Side-chain swaps in a minibinder against a Phocaeicola coprophilus lipocalin-like protein

A loop serine, surrounded by a surface rich in methionine, marks the binding site studied here. The target was a lipocalin-like domain-containing protein from Phocaeicola coprophilus, and the starting design was a helical minibinder of 71 residues. All complexes were modelled, and all binding outcomes were predicted from those models rather than measured.

Target sequence: MKLKNLFAMTTIALSLIACSSNEPSDPAMEAAKAVANNYEGTFKMYVMNNNVGESAMTVQIKDQKDGKVSLEIPETGSGSMVMSAFSLTDVLVTQNGENYTLSKADTSLVAGNTNLKIQDFTGTVSGSNAQFKMSVTPGSMPMAITCEFTTTQ

Starting design: PSERQRELIERLLNVAGGDVEFVEDAASRVENGESIYYIMVYFHDLAKEKGIDVDKAMDLILKLQGAVENN

Predicted starting complex, target first:
């Protein structure tokens, strides 16, 4: 009785939500749209827990229009640590309340003339705040660079 | 060189078993602003070949690079 009414209310609510753009409501599509923005912050690079570079930058999260996003990371660093700009594509977005979790399986991509191995990517977005962390191994470098972006407060 | 730089060079020399050529080469490349990618590739392989503790040597070279850039 009460349980049956709860199921009926859930079904009705889902039906009412599914009326935008002539497509079923897709939480991944809505999450991707919600996090798409420009985020201003600091990109930090560590090797073996030593800070080897910091850059102020704007990271753009783009809605791919397929329930995923891309992260557009500009050229970073100066002096002894410079990393070419790259796009991390097919990033999954999951909403958890007011927070969004970004996730990506380990991958390889080309940045400029360098192959990058990207591992252990995680990210969060809440309002205008974003934070990402990943391990990047360029070319034959024997150790990964731990990269972290945090929006300026 | 700063006090921090001198301390790191002394620690690297100890880790390198007194190999002055290794330490001077590493310090010179760091002070000249050579790419950290090339420094890591080169000295990782060289330390391994010479039987120097790779992790300790790489950590000290990275610390030295940080000290040079902050000076």
């Amino acid at each position: 009785m009460k349980l049956k009414n709860l199921f009926a209310m859930t079904t009705i609510a889902l039906s009412l939500i599914a009326c935008s753009s002539n497509e079923p409501s897709d939480p991944a599509m809505e999450a991707a749209k919600a996090v798409a923005n420009n985020y201003e912050g600091t990109f930090k690079m560590y090797v073996m827990n030593n800070n080897v570079g910091e850059s102020a930058m704007t990271v753009q999260i783009k809605d791919q229009k397929d329930g995923k996003v891309s992260l557009e990371i500009p050229e970073t660093g100066s002096g002894s640590m410079v990393m070419s700009a790259f796009s991390l594509t097919d990033v999954l977005v999951t909403q958890n309340g007011e927070n969004y979790t970004l996730s990506k399986a380990d991958t390889s991509l080309v940045a400029g003339n360098t192959n990058l191995k990207i591992q252990d990517f995680t990210g969060t977005v809440s309002g205008s705040n974003a934070q990402f962390k990943m391990s990047v191994t360029p070319g034959s470098m024997p150790m990964a660079i731990t990269c972290e972006f945090t929006t300026t407060q | 060189p700063s006090e921090r730089q001198r301390e790191l060079i002394e620690r690297l020399l100890n880790v390198a078993g007194g190999d002055v050529e290794f330490v001077e080469d590493a310090a010179s490349r760091v002070e000249n602003g050579e790419s950290i990618y090339y420094i890591m590739v080169y000295f990782h392989d060289l330390a391994k070949e010479k039987g120097i503790d790779v992790d300790k040597a790489m950590d000290l070279i990275l610390k030295l690079q940080g000290a040079v850039e902050n000076n």

The binder's third helix lay against the target's Ser80–Met81 loop and the stretch from Pro138 to Met143. Its fourth helix covered the target's Val47, Met48 and Asn50 and also reached Ser80. Each mutant was made from, and compared with, the best design up to that point, here called the working design.

(1) When Y37F was introduced, predicted binding stayed about the same. The binder's Tyr37, in the third helix, had rested on the target's Pro138 and Met141. Phenylalanine kept these contacts and added Met81 and Ile145, which suggested that the hydroxyl was dispensable and that broader nonpolar contact brought no net benefit. Tyrosine was retained.

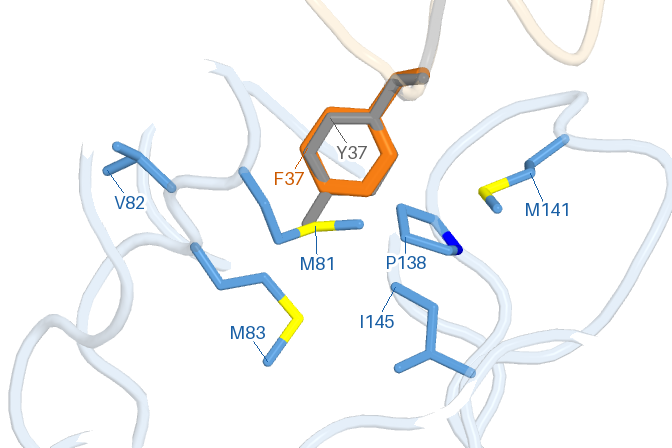
Y37F near the target's Met81, Pro138, Met141 and Ile145, with the old side chain in gray, the new one in orange and target residues in blue. Each close-up shows one of several predicted models, with close polar atoms joined by dashes; the text goes by what most predictions agree on, which may be fewer bonds.

(2) The model indicated impaired binding for D59E. In the fourth helix, the binder's Asp59 had formed a hydrogen bond with the target's Asn50, whereas the mutant could not be placed reliably. Glutamate carries the same charge on a longer chain, so the reach of aspartate may have mattered.

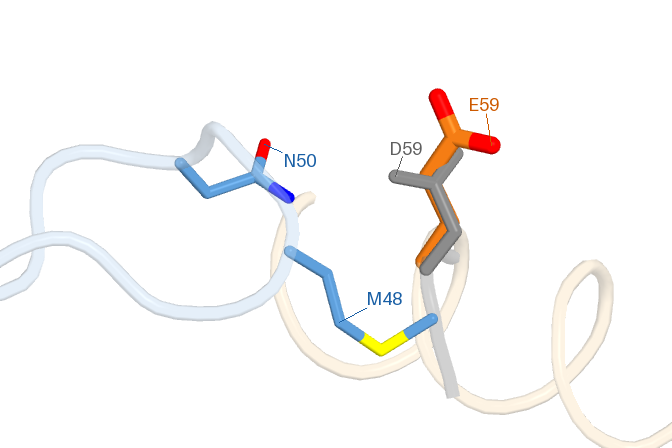
D59E beside the target's Met48 and Asn50.

(3) As I read the prediction, D55E was a gain for binding. Either side chain at this fourth-helix position only grazed the target's Met48. Elsewhere, the binder's Tyr37 acquired a hydrogen bond to the target's Ser140, so the benefit may have been indirect, perhaps because glutamate suits a helix better than aspartate. The swap entered the working design.

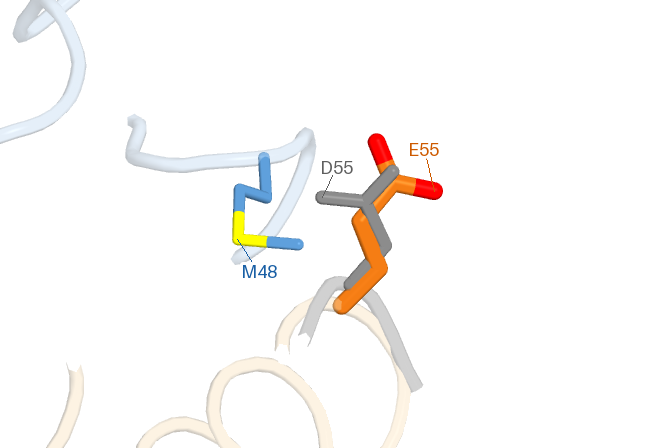
D55E near the target's Met48.

(4) With Q65Y in the binder, binding was expected to weaken greatly. The binder's Gln65, in the fourth helix, had been hydrogen-bonded to the target's Ser80, and the mutant yielded no trustworthy complex. A bulky, rigid ring probably could not reproduce the bond made by a flexible amide.

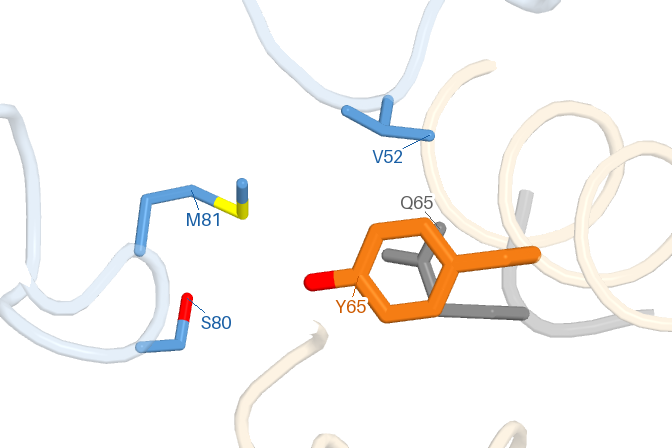
Q65Y with the target's Val52, Ser80 and Met81.

(5) For E34K, the calculation returned weaker binding. This binder loop position only brushed the target's Ser80 before and after, and the binder's Ile36 even gained contact with the target's Val52. The contacts did not explain the decline, although the loss of negative charge was a possible cause.

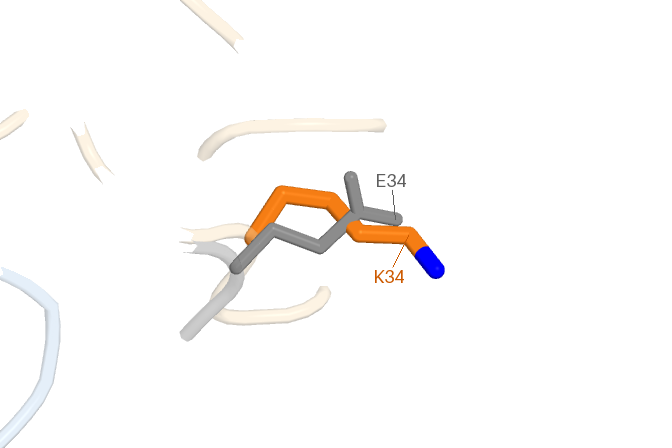
E34K, with no target residue close enough to be drawn.

(6) I took L62M to be a large loss for predicted binding. From the fourth helix, the binder's Leu62 had nestled against the target's Val47, Met48 and Asn50, but methionine left the binding mode uncertain. Both residues are hydrophobic, so the compact, branched shape of leucine appeared to count.

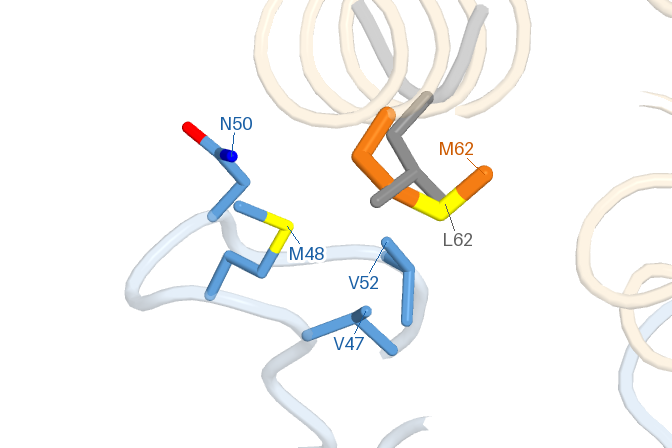
L62M among the target's Val47, Met48, Asn50 and Val52.

(7) Once V41P was introduced, computed binding remained much as before. The binder's Val41, in the third helix, had skimmed the target's Ser140 to Pro142, and proline settled onto Pro142. The binder's Ile36 exchanged packing on the target's Ser80 for Val52. Its Tyr37 gave up hydrogen bonding to Ser140 but reached the target's Met81 and bonded to the Val82 backbone. These shifts may have cancelled out, and the swap was not adopted.

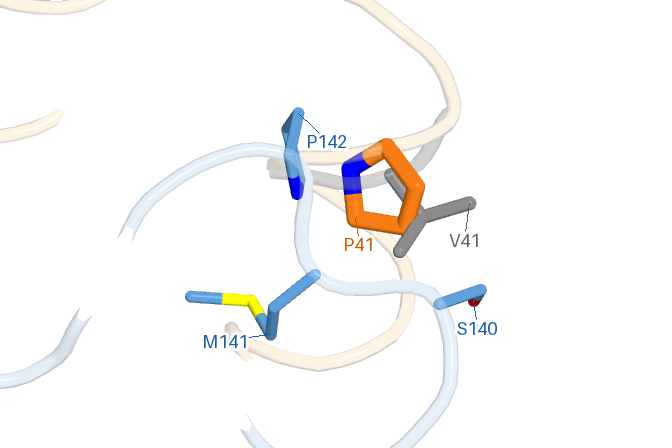
V41P beside the target's Ser140, Met141 and Pro142.

(8) Modelling of K56E pointed to improved binding. Neither side chain at this fourth-helix position made lasting contact with the target. The binder's Ile36 gained packing on the target's Val52, but it had done so in the E34K and V41P mutants without any advantage. A longer-range effect of the charge reversal was plausible but unproven. K56E joined D55E in the working design.

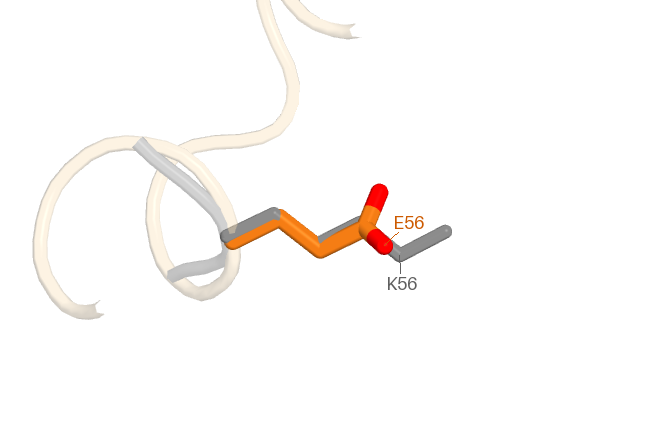
K56E, with no target residue near enough to appear.

(9) In my reading of the models, Y37P was a gain for binding. By this stage the binder's Tyr37 lay on the target's Pro138 and Met141 and was hydrogen-bonded to Ser140, including its backbone. Proline gave up those bonds, kept the packing and added the target's Met81. Phenylalanine had also reached Met81 without benefit, so proline's compact ring, or its rigidity near the start of the helix, was the likelier cause. The swap was carried forward.

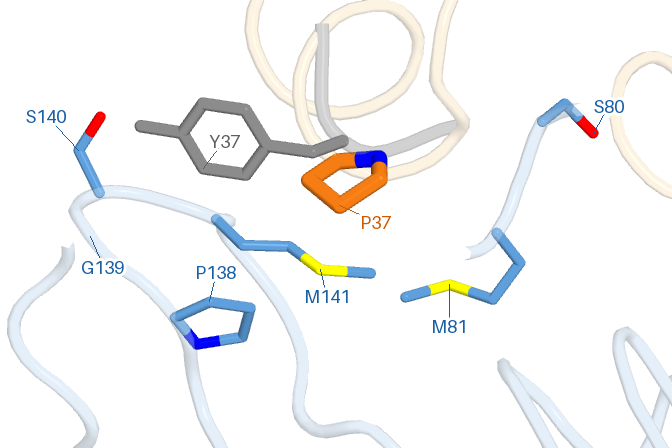
Y37P among the target's Met81, Pro138, Ser140 and Met141.

(10) When I36V was made, predicted binding weakened. The binder's Ile36, in the third helix, had touched the target's Val52, Ser80 and Met81 and shared a backbone hydrogen bond with Ser80. Valine preserved everything except the Val52 contact. Being a carbon shorter, it presumably filled this nonpolar space less completely.

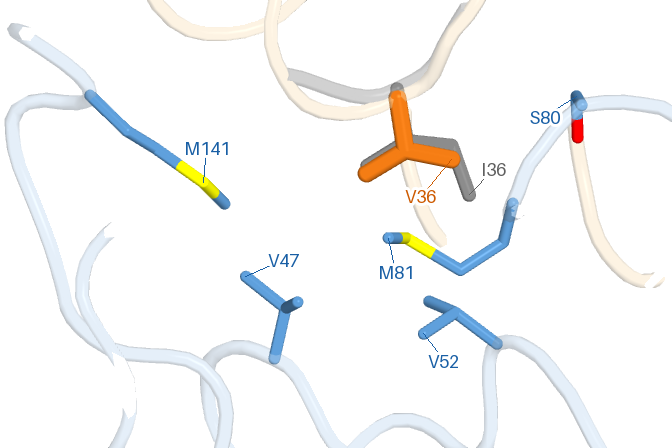
I36V with the target's Val52, Ser80 and Met81.

(11) The model reported severely impaired binding for L62F. Phenylalanine still met the target's Val47 and Asn50 but lost leucine's contact with Met48. The binder's third helix also changed partners: Met40, Val41 and His44 gained the target's Val47, Met141 and Met143, respectively, while Pro37 left Pro138 and Met40 left Pro142. The ring seemed to fit only by unsettling the surrounding interface.

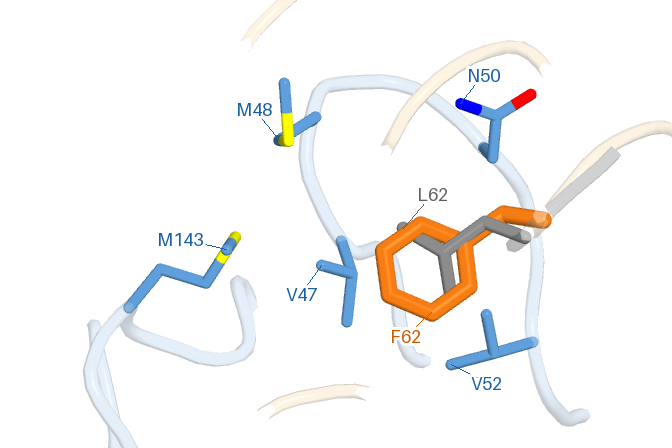
L62F among the target's Val47, Met48, Asn50 and Met143.

(12) To my eye, S35I was a major loss for modelled binding. The binder's Ser35, in the loop before the third helix, had made only glancing contact with the target's Ser80, whereas isoleucine packed against it. The added contact did not explain the result. A serine in such a position often caps the following helix, which isoleucine cannot do.

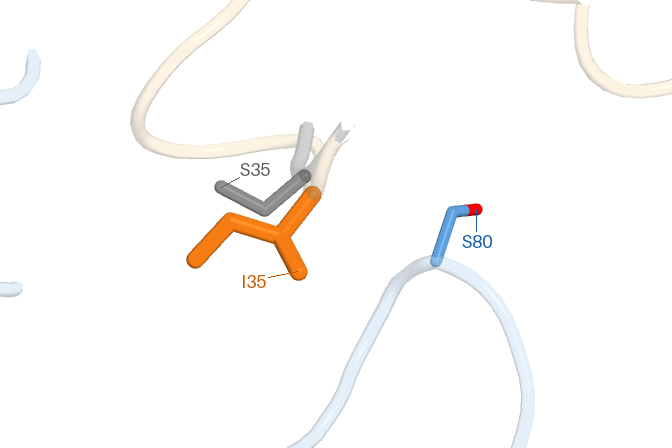
S35I next to the target's Ser80.

(13) With E34I introduced, binding was predicted to fall sharply. Glutamate's faint contact with the target's Ser80 disappeared. In addition, the binder's Pro37 left the target's Pro138, and its Glu69 lost a hydrogen bond to the Ser80 backbone. Removing the charge and placing a branched hydrophobic residue in this loop may have disturbed how the neighbouring helices sat.

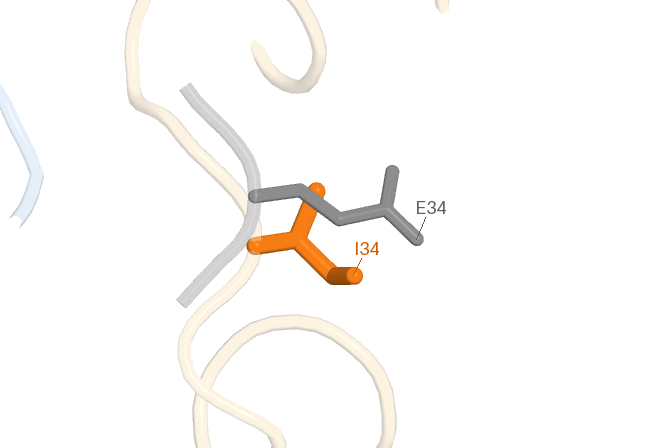
E34I, with no target residue within drawing range.

(14) The computed result for N32A was essentially unaltered binding. This position, in the binder's second helix, had no persistent contact with the target as either asparagine or alanine, consistent with a minor role for the amide. The working design kept asparagine.

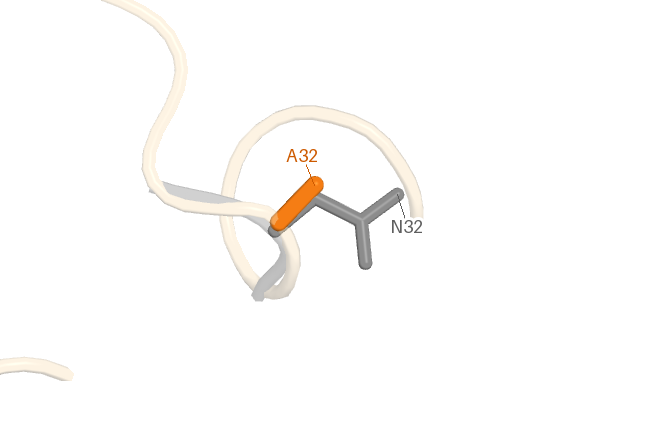
N32A, with no target residue close enough to show.

(15) I counted E34M as a loss for predicted binding. Methionine, like glutamate, scarcely met the target's Ser80, while the binder's Met58 lost its packing on the target's Met143. Lysine, isoleucine and methionine had now all fared worse at this position, suggesting that the acidic group helped despite making so little direct contact.

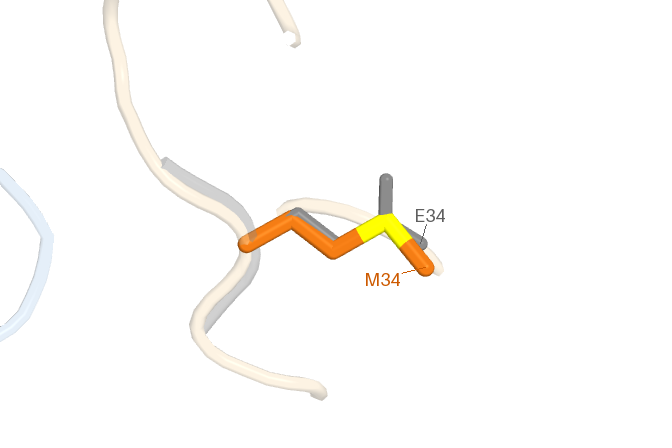
E34M, with no target residue near enough to be included.

(16) When H44V was introduced, modelled binding weakened greatly. The binder's His44, in the third helix, had lain against the target's Pro142. Valine still touched that residue, but the binder's Pro37 lost the target's Pro138. A flat ring may have suited the proline better, and valine, which is less favourable in helices, may also have affected the helix itself.

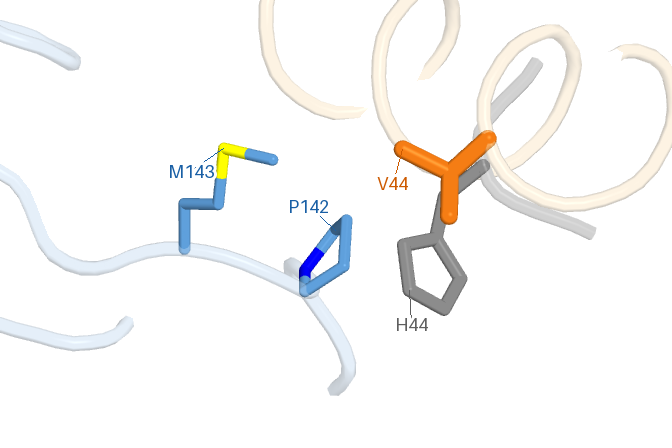
H44V beside the target's Pro142 and Met143.

(17) The prediction for D59F was impaired binding. Phenylalanine forfeited aspartate's hydrogen bond to the target's Asn50 and only grazed Met48 and Asn50. New packing of the binder's Lys63 on Asn50 did not appear to compensate. Together with D59E, this suggested that the position preferred a short hydrogen-bond acceptor.

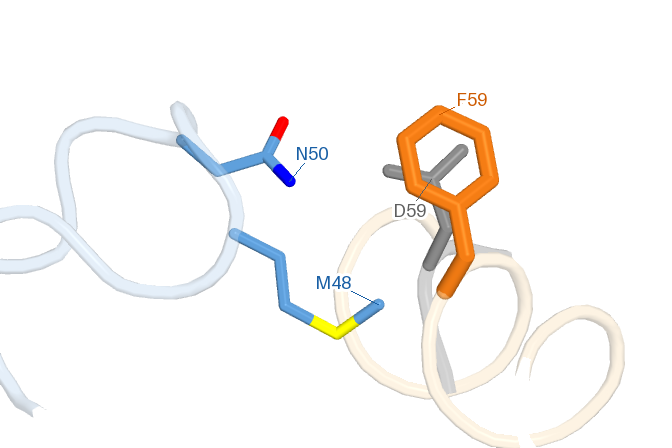
D59F near the target's Met48 and Asn50.

(18) As I interpreted it, L62Y was a heavy loss for expected binding. Where leucine had fitted against the target's Val47, Met48 and Asn50, tyrosine gave no dependable placement of the binder. As with methionine and phenylalanine, a side chain longer than leucine was apparently hard to accommodate.

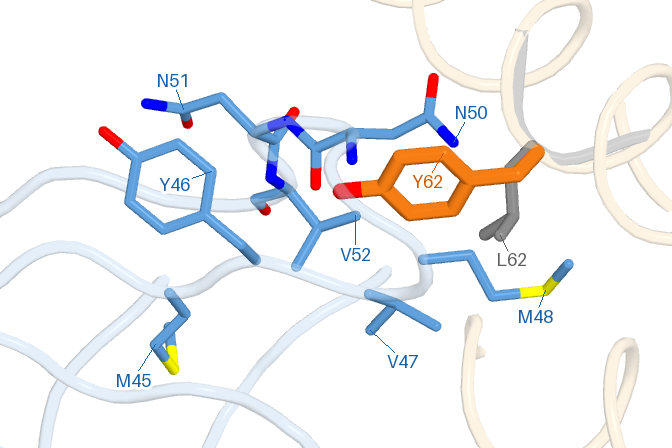
L62Y laid onto the earlier design's pose, near the target's Val47, Met48, Asn50 and Val52.

(19) With Q65G in place, predicted binding declined. Glycine removed glutamine's hydrogen bond to the target's Ser80, and the binder's Glu69 also lost its bond to the Ser80 backbone. Since both tyrosine and glycine fared worse, the amide probably helped secure this target loop, although glycine may also have loosened the helix.

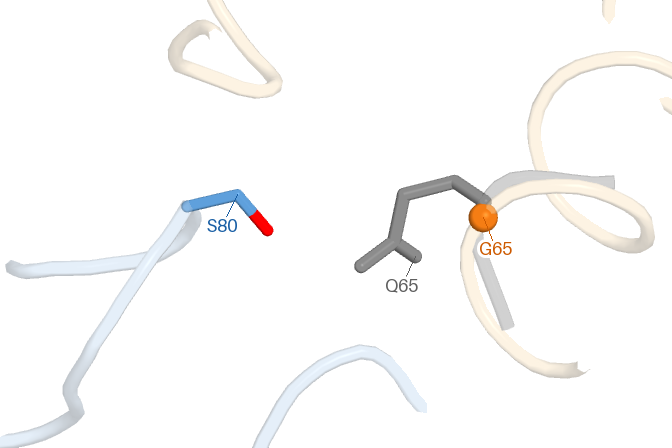
Q65G beside the target's Ser80.

The best design overall carried Y37P+D55E+K56E. It was predicted to bind far better than the starting design, and its interface was modelled with confidence.

Final design: PSERQRELIERLLNVAGGDVEFVEDAASRVENGESIPYIMVYFHDLAKEKGIDVEEAMDLILKLQGAVENN

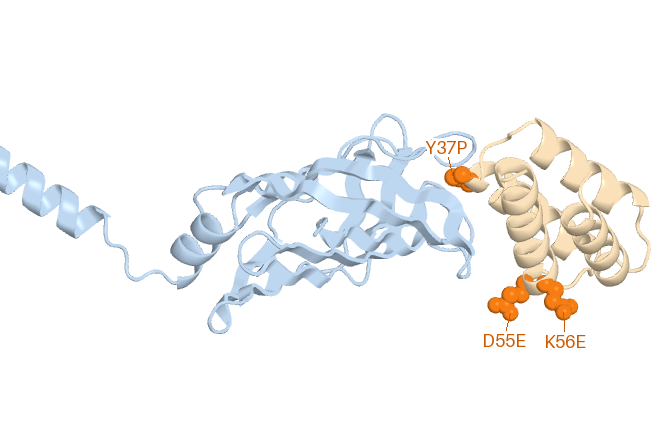
The whole final complex, with the target in pale blue, the binder in pale orange and the side chains that differ from the start as orange spheres.

The predictions favoured closely fitted nonpolar side chains on this target's methionine-rich surface. The binder did best with leucine at 62 against the target's Val47, Met48 and Asn50, isoleucine at 36 reaching Val52 and Met81, proline at 37 against Met81, Pro138 and Met141, and histidine at 44 on Pro142. The binder's Met40 and Met58 completed the packing but were not varied.

The models also favoured polar partners for the target's Ser80 and Asn50. Ser80 was held by the binder's Ile36 backbone, Gln65 and Glu69, and Asn50 by its Asp59 and Lys63, although Lys63 and Glu69 went untested. At the binder's margins, glutamate was preferred at 34, 55 and 56, and serine at 35. The predictions argued against longer or aromatic residues at 59 and 62, tyrosine or glycine at 65, valine at 36 or 44, hydrophobic swaps at 34 or 35, and lysine at 34.